# Designing a minibinder for an alanine-rich helix

How do you grip a surface with so little to hold? This site, on a DUF2478 domain-containing protein from a Spirochaetales bacterium, centres on a helix whose small alanines sit beside a tryptophan and an isoleucine, with charged residues around the rim. A binder has to cover the greasy middle while accommodating the polar edges.

Target sequence: MPRPILITAPKDGGKSTYLINMLASPQWRSLRICGVLALANQQKTEYTLKDLKSGEEWLVLSERIQPNWPRFGRFYINEEAFAWANASIIATLRQAQVAVFDEIGRLELAGRALLPAFEASLKTEGVQTIAVVRTEFVEAVNDTFCSGRAEIRGVGFE

Starting 65-residue minibinder: QRRISSSRRKDELRREIREVLDYLVSRGIQTKDEADRVLSFVNLFRSAESLRRFLKYLERQARSA

Backbone model:
């Protein structure tokens, strides 16, 4: 299995832009890709998850109270949307060459959100896992889920 | 007003999803363990719309396989 790639940057360091540009490049754009991207509003008070294979979008994090969404830190969490994303990715991993996770962090380290699909991608033969991870979490993610063997790519450092 | 009809519609959609997953397993496209894991998450979907979107997505995968 190829080494997982962890794209890391400080907060607001351009991790998602880097990832999108990388996936659009000739090396990557012809590959069969599954996974998700996170899209924030300008204030970063709401995050939408876009499922790359299906094209479906879900509001997954909001600072505003939502019915039946548990709270984690500042955010209310759409667990149904994460269940949908996990199901979608796991159902298509064997047909994919690349599995993309924007992003893996505090929720996944707590055993929630995208962790099931992320772990499945790491165990699926022939799949290149790529995850976006804030710098404060990258070492914990690598050690906890990747056995310390991930390739770490820094973005947005001076 | 919609509570009984919605519940039956959701159960029907879950059954259809299972049938598509069984087909994918029979074709060797997924393993049985993977299909069971997918179903465990599908059982957490709360709306018929979420189920319908997922069924449609799986059906596309089955046709392209």
């Amino acid at each position: 299995m190829p080494r997982p790639i962890l794209i890391t940057a400080p907060k607001d360091g351009g991790k998602s832009t880097y990832l999108i540009n990388m996936l659009a490049s000739p090396q990557w754009r012809s590959l069969r890709i599954c996974g998700v991207l996170a899209l924030a509003n300008q204030q970063k008070t709401e995050y939408t998850l876009k499922d790359l294979k299906s094209g479906e979008e879900w509001l997954v994090l909001s600072e505003r109270i939502q019915p039946n969404w548990p709270r984690f830190g500042r955010f209310y969490i759409n667990e149904e949307a994460f269940a949908w994303a996990n199901a979608s990715i796991i159902a298509t991993l064997r047909q994919a060459q690349v599995a993309v996770f924007d992003e893996i962090g505090r929720l996944e380290l707590a055993g929630r959100a995208l962790l099931p699909a992320f772990e499945a991608s790491l165990k699926t033969e022939g799949v290149q896992t790529i995850a976006v991870v804030r710098t404060e979490f990258v070492e914990a993610v690598n050690d906890t889920f990747c056995s310390g063997r991930a390739e770490i790519r820094g973005v947005g450092f001076e | 007003q919609r509570r009984i009809s919605s519940s039956r519609r959701k159960d029907e959609l879950r059954r259809e999803i299972r049938e598509v997953l069984d087909y994918l397993v029979s074709r060797g496209i997924q393993t049985k363990d993977e299909a069971d894991r997918v179903l465990s998450f599908v059982n957490l979907f709360r709306s018929a719309e979420s189920l319908r979107r997922f069924l449609k997505y799986l059906e596309r995968q089955a046709r392209s396989a």

All structures and binding effects here are computed, and none is measured. Each design edits the best design so far and is compared with it. Edited positions always belong to the binder.

## The middle of the target helix

Problem: Design 1 makes V38D, F54A and R60P. Val38, in the binder's helix 2, rests on target Ile90 and Ala91. In helix 3, Phe54 covers target Trp84, Ala87 and Ser88, and Arg60 grazes target Ser54. What happens?

Solution: Predicted binding is much weaker, with no reliable pose. A buried charge, a lost ring and a helix-breaking proline are all plausible causes.

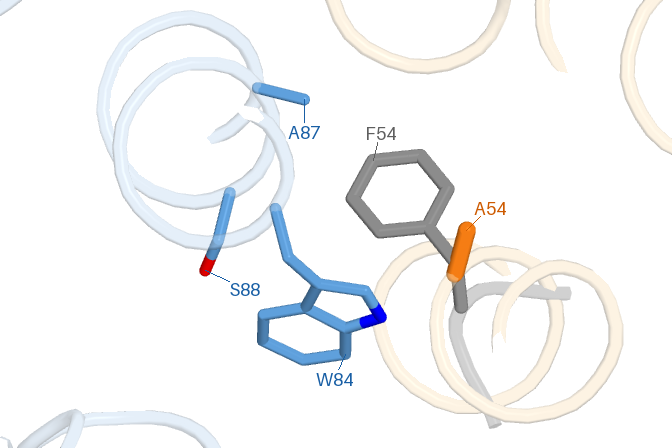
F54A laid onto the earlier pose near target Trp84, Ala87 and Ser88, with the old side chain gray, the new one orange and target residues blue. Here and below, any dashes link polar atoms that lie close in one sampled model; a bond that most other predictions lack is treated as absent in the text.

Problem: Design 2 combines V38R, F45I and S50E. Val38 meets target Ile90, the loop's Phe45 lies against target Ala83 and Trp84, and Ser50 hydrogen-bonds to target Glu80 and Trp84. How does it fare?

Solution: The set is predicted to be very damaging, and no dependable complex emerges. Glu50 may repel target Glu80, while Arg38 may crowd a nonpolar patch.

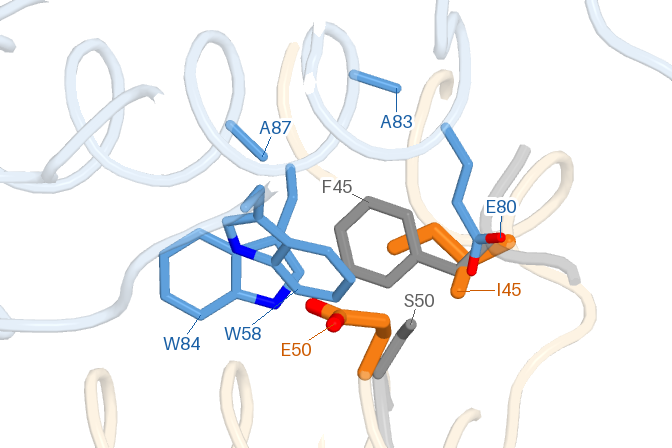
S50E and F45I laid onto the earlier pose near target Glu80, Ala83 and Trp84.

Problem: What do R46W, F54L and L58E do in design 3? Arg46's backbone bonds to target Glu80, Phe54 sits on target Trp84, and Leu58 brushes target Ala91.

Solution: Predicted binding is far weaker and the pose uncertain. Leucine may not replace the flat ring, or Glu58 may disturb the binder's own packing.

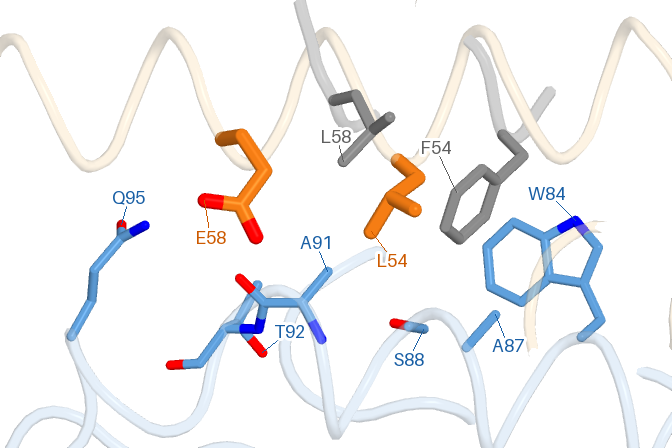
F54L and L58E laid onto the earlier pose near target Trp84, Ala87 and Ala91.

## The connecting loop and its flanking helices

Problem: Design 4 makes R46K, S50G and Q61M. Arg46 and Ser50 both bond to target Glu80, while Gln61 bonds to target Lys53 and touches target Thr92. What is the effect?

Solution: Predicted binding is stronger, making this the best design so far. Lys46 and Gly50 keep their backbone bonds, and Met61 only skims the target. Binder Ser47 now bonds to target Glu80, and binder Thr31 and Arg37 gain contacts. Removing Ser50's side chain may let the loop settle, though no edit is isolated.

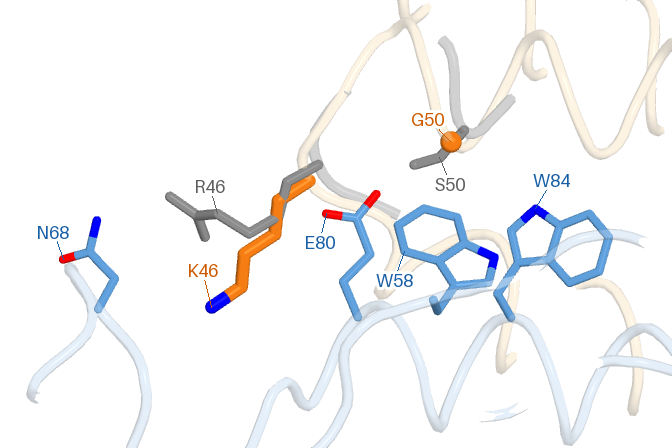
S50G and R46K near target Trp58, Glu80 and Trp84.

Problem: Design 5 tries L44I, K46M and F54T. Leu44 touches target Ala83, Lys46's backbone bonds to target Glu80, and Phe54 covers target Trp84 and Ala87. What follows?

Solution: These edits are predicted to be severely damaging, leaving no trustworthy pose. Threonine probably leaves much of the ring's space empty, although the other edits may contribute.

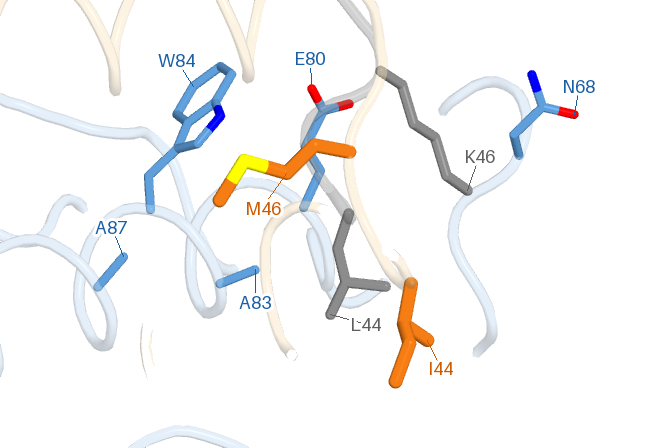
K46M and L44I near target Glu80, Ala83 and Trp84.

Problem: Design 6 carries Q30R, F41V and Y57E. Gln30 bonds to the backbone of target Ala91, Phe41 spans target Asn86, Ala87, Ile90 and Pro116, and Tyr57 lies on target Lys53, Ser54, Ser88 and Thr92. How does binding respond?

Solution: Predicted binding is much weaker, without a credible pose. Losing two rings probably uncovers too much surface.

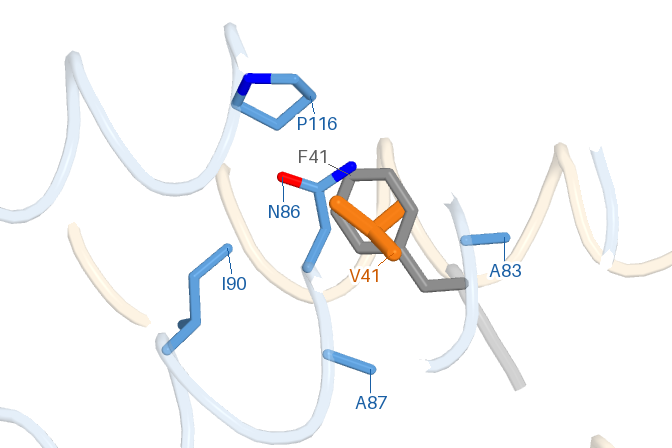
F41V near target Asn86, Ala87, Ile90 and Pro116.

Problem: And Q30V, F41V and R53K, in design 7? Gln30 meets target Ala91 and Phe41 reaches target Pro116. Arg53 forms a salt bridge with target Glu56, bonds to the backbone of target Glu57 and lies against target Trp58 and Trp84.

Solution: The combination is predicted to be highly damaging. Val30 still touches target Ala91, but Val41 reaches only target Ala83 and Ala87, and Lys53 loses the salt bridge. Valine may be too short for position 41.

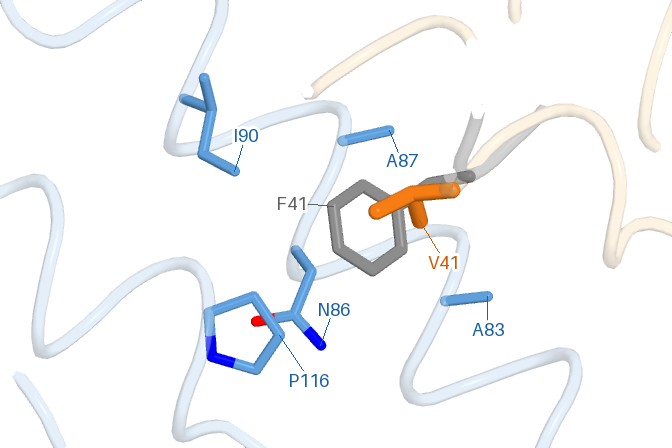
F41V beside target Ala83, Ala87 and Pro116.

## Around target Ile90 and the rim

Problem: Design 8 makes Q30V, E34H and Y57F. Gln30 bonds to target Ala91, Glu34 forms a salt bridge with target Arg94, and Tyr57 lies between target Lys53 and Thr92. What changes?

Solution: The edits are predicted to be advantageous, and this becomes the best design so far. Val30 makes only glancing contact, His34 settles on target Ile90 and Leu93, and Phe57 keeps the tyrosine's neighbours. Binder Gly28 gains a backbone bond to target Arg94. Added nonpolar coverage may outweigh the lost salt bridge, but the credit is shared.

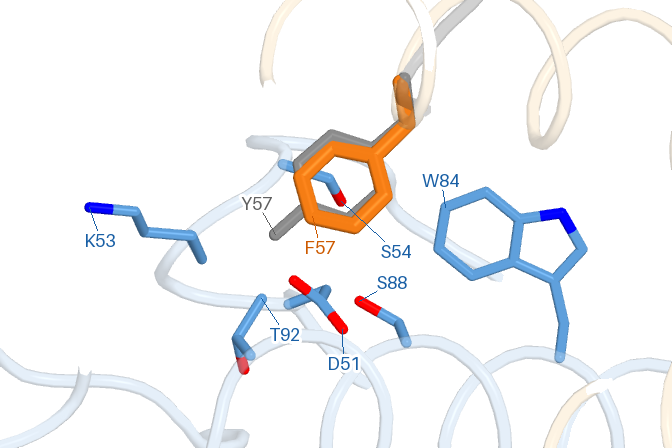
Y57F among target Lys53, Ser54, Ser88 and Thr92.

Problem: Design 9 introduces T31A, V38A and F41E. Thr31 touches target Arg94, Val38 covers target Ala87, Ile90 and Ala91, and Phe41 stretches from target Ala83 to Pro116. What results?

Solution: Predicted binding is about the same, so design 8 stays. Both alanines make less contact. Glu41 hydrogen-bonds to target Asn86 and still reaches target Ala87 and Pro116, suggesting that reach matters more here than a ring. Since design 7 shares Q30V with this one, suspicion there falls on its other edits.

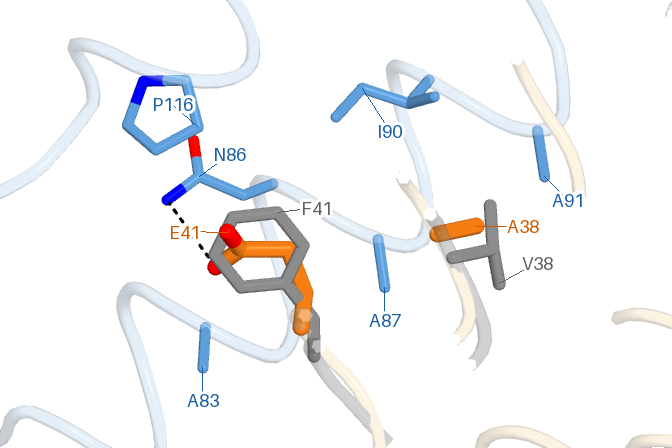
F41E and V38A near target Asn86, Ala87 and Pro116.

Problem: How do R37L, G50A and R53K fare in design 10? Arg37 leans on target Ile90, Gly50's backbone bonds to target Trp84, and Arg53 pairs with target Glu56.

Solution: They are predicted to be tolerated, with no gain. Leu37 keeps its contact, Ala50 fits against target Trp58 and Glu80, and Lys53 holds the salt bridge. That points to F41V as design 7's likely problem.

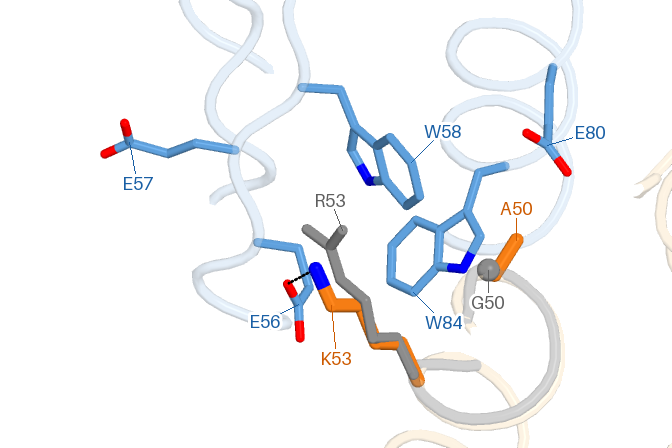
R53K and G50A near target Glu56, Trp58 and Glu80.

Problem: Design 11 combines R37K, F41E and R60Q. Arg37 and Phe41 both touch target Ile90, and Arg60 now bonds to the backbone of target Ser54. What is the outcome?

Solution: Predicted binding hardly moves. Lys37 stays on target Ile90, and Glu41 again bonds to target Asn86. Gln60 has no lasting contact, so that rim bond looks dispensable.

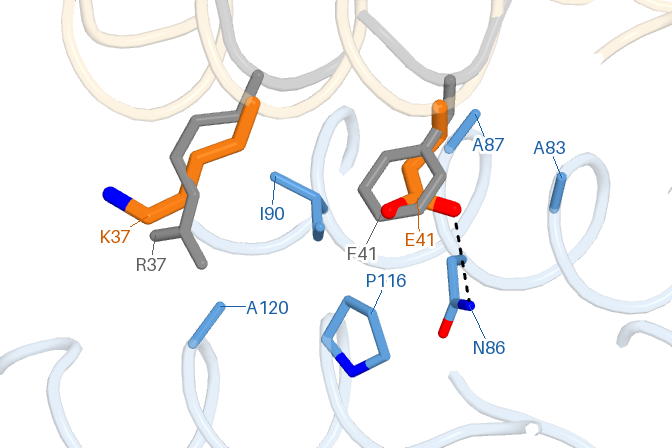
F41E and R37K near target Asn86, Ile90 and Pro116.

Problem: What about V38A, F41L and R60H in design 12? Val38 and Phe41 share target Ala87 and Ile90, while Arg60 bonds to target Ser54.

Solution: This trio is predicted to be tolerated, without improvement. Ala38 keeps only target Ala87 and His60 lets go. Leu41 reaches target Asn86, Ala87 and Pro116, apparently enough to stand in for the ring.

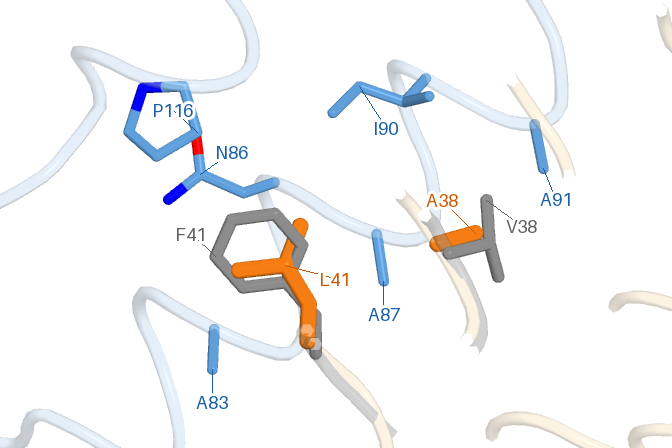
F41L and V38A near target Asn86, Ala87 and Pro116.

Problem: Design 13 makes G28E, T31D and R60H. The loop residues Gly28 and Thr31 meet target Arg94, and Arg60 bonds to target Ser54. Does binding shift?

Solution: Predicted binding is essentially unchanged. Glu28 keeps the backbone bond, Asp31 adds a salt bridge to target Arg94, and His60 loses contact. An exposed ion pair may earn little because water competes for both charges.

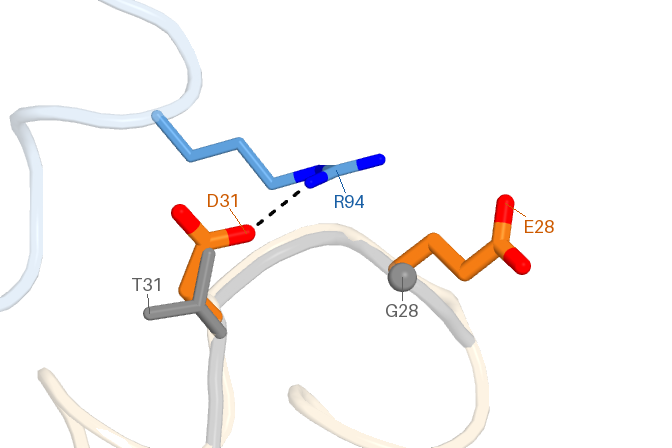
G28E and T31D beside target Arg94.

## Around target Trp84 and Ala87

Problem: Design 14 tries L44F, F45L and K46F. Leu44 and Phe45 cover target Ala83, Phe45 also meets target Trp84, and Lys46's backbone bonds to target Glu80. What happens?

Solution: Predicted binding is far weaker, and no convincing pose forms. All three new residues are hydrophobic, so this turn probably needs a particular shape as well as grease.

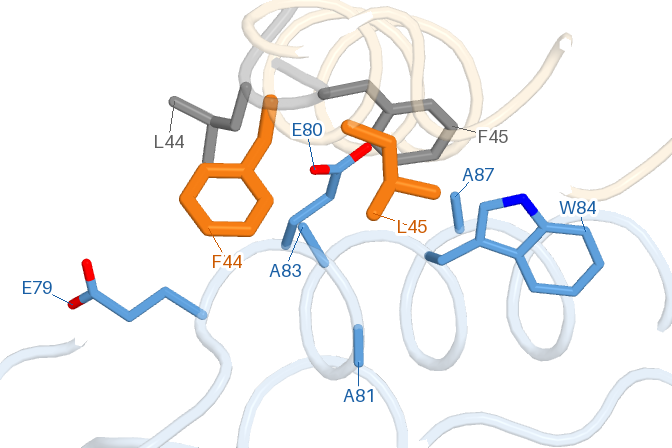
F45L and L44F laid onto the earlier pose near target Glu80, Ala83 and Trp84.

Problem: Design 15 carries V30W, F41T and R53M. Val30 grazes target Ala91 and Arg94, Phe41 extends to target Pro116, and Arg53 pairs with target Glu56. How does it do?

Solution: The set is predicted to be very damaging. Trp30 rests on target Ala91, but Thr41 keeps only target Ala87, and Met53 cannot form the salt bridge. Like valine, threonine is short and branches next to the backbone, which may suit position 41 poorly.

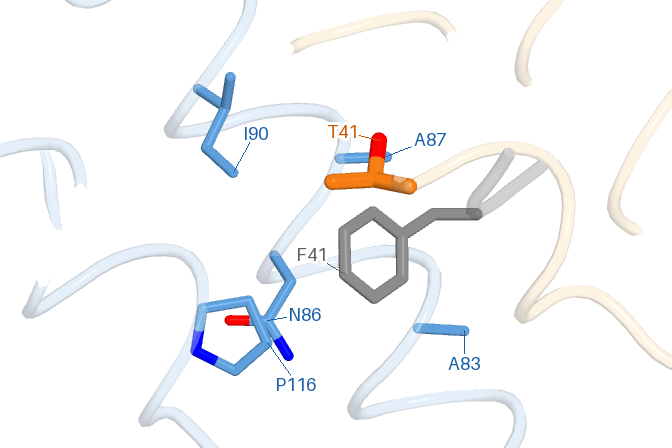
F41T near target Asn86, Ala87 and Pro116.

Problem: What comes of L44P, F54V and F57Y in design 16? Leu44 touches target Ala83, Phe54 covers target Trp84, Ala87 and Ser88, and Phe57 lies on target Lys53 and Thr92.

Solution: Predicted binding is much weaker, with the pose unresolved. Tyr57 is present in design 4, so the proline or the loss of Phe54 is the likelier cause.

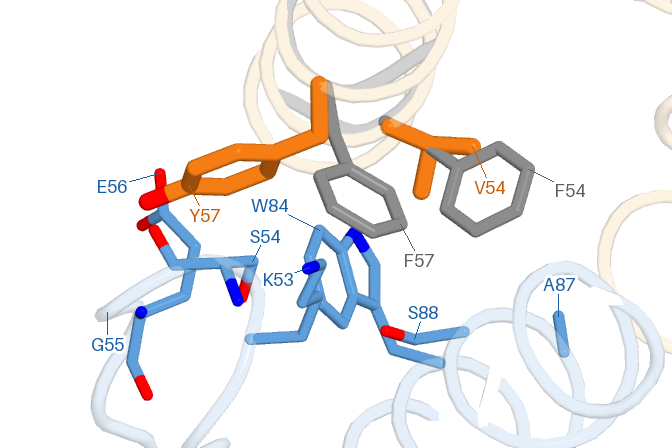
F57Y and F54V laid onto the earlier pose near target Lys53, Trp84 and Ser88.

Problem: Design 17 makes I29A, V38A and R53K. Ile29 touches target Gln95, Val38 meets target Ala87, Ile90 and Ala91, and Arg53 bridges to target Glu56. What is the effect?

Solution: The edits are predicted to be tolerated and no better. Both alanines shed contacts, while Lys53 keeps the salt bridge. Bulk at positions 29 and 38 seems optional.

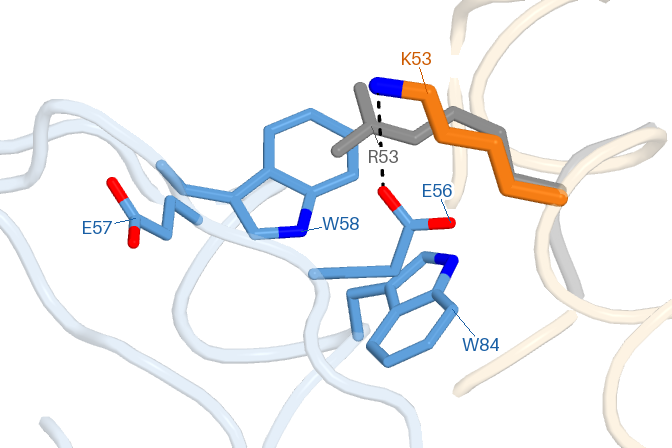
R53K near target Glu56, Trp58 and Trp84.

Problem: Design 18 combines F41E, S47T and R53K. Phe41 covers target Asn86 and Ala87, Ser47 bonds to target Glu80, and Arg53 pairs with target Glu56. What follows?

Solution: Predicted binding stays level. Glu41 bonds to target Asn86, Thr47 preserves the bonds to target Glu80, and Lys53 retains the ion pair. Each replacement seems to keep what matters at its position.

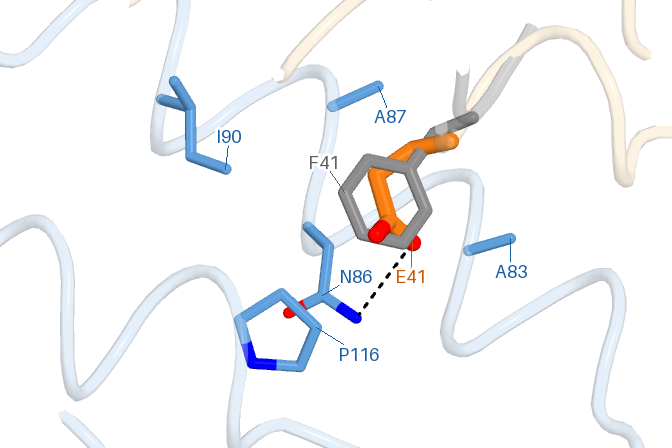
F41E near target Asn86, Ala87 and Pro116.

Problem: Design 19 brings H34Y, V38A and F54L. His34 rests on target Ile90 and Leu93, while Val38 and Phe54 share target Ala87. How does it fare?

Solution: The combination is predicted to be severely damaging, with no reliable pose. V38A is tolerated elsewhere, which implicates the larger Tyr34, the smaller Leu54, or both.

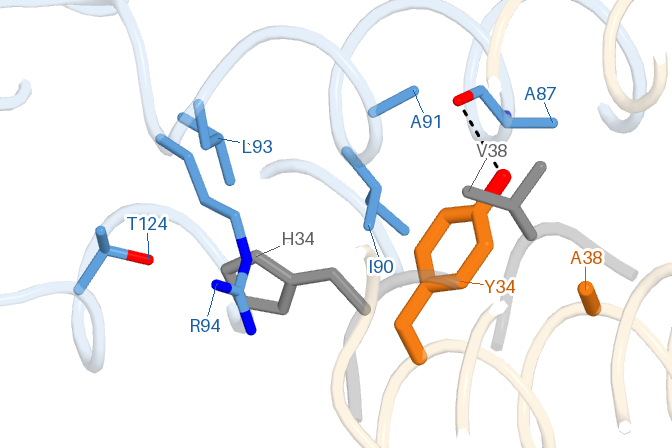
H34Y and V38A near target Ala87, Ile90 and Leu93.

## What this target wants

The overall best is design 8, which carries Q30V, E34H, R46K, S50G, Y57F and Q61M. Its modelled interface is confident, and its predicted binding is stronger than the starting design's.

Final sequence: QRRISSSRRKDELRREIREVLDYLVSRGIVTKDHADRVLSFVNLFKSAEGLRRFLKFLERMARSA

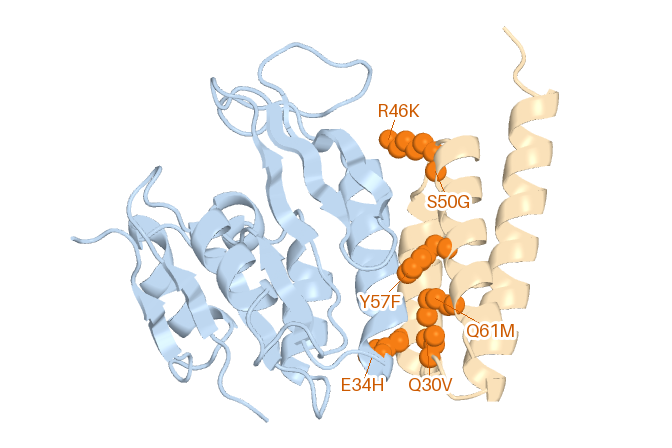
The final complex, with the target pale blue, the binder pale orange and side chains that differ from the start as orange spheres.

The predictions favor a nonpolar core over target Ala83, Trp84 and Ala87, made from binder Phe54, Phe45 and Leu44. Every design that changes one of these has much weaker predicted binding, though always alongside other edits. Binder position 41 appears to need enough reach for target Asn86 and Pro116, which phenylalanine, leucine and glutamate provide and valine and threonine do not.

Around that core, the predictions favor small, uncharged residues at binder positions 38 and 50, a hydroxyl at 47 for target Glu80, a positive charge at 53 for target Glu56, a ring at 57, and histidine at 34 against target Ile90 and Leu93. Binder positions 29, 31, 37 and 60 look forgiving. The likely things to avoid are helix prolines, charges at 38 or 50, and any trimming of Phe54.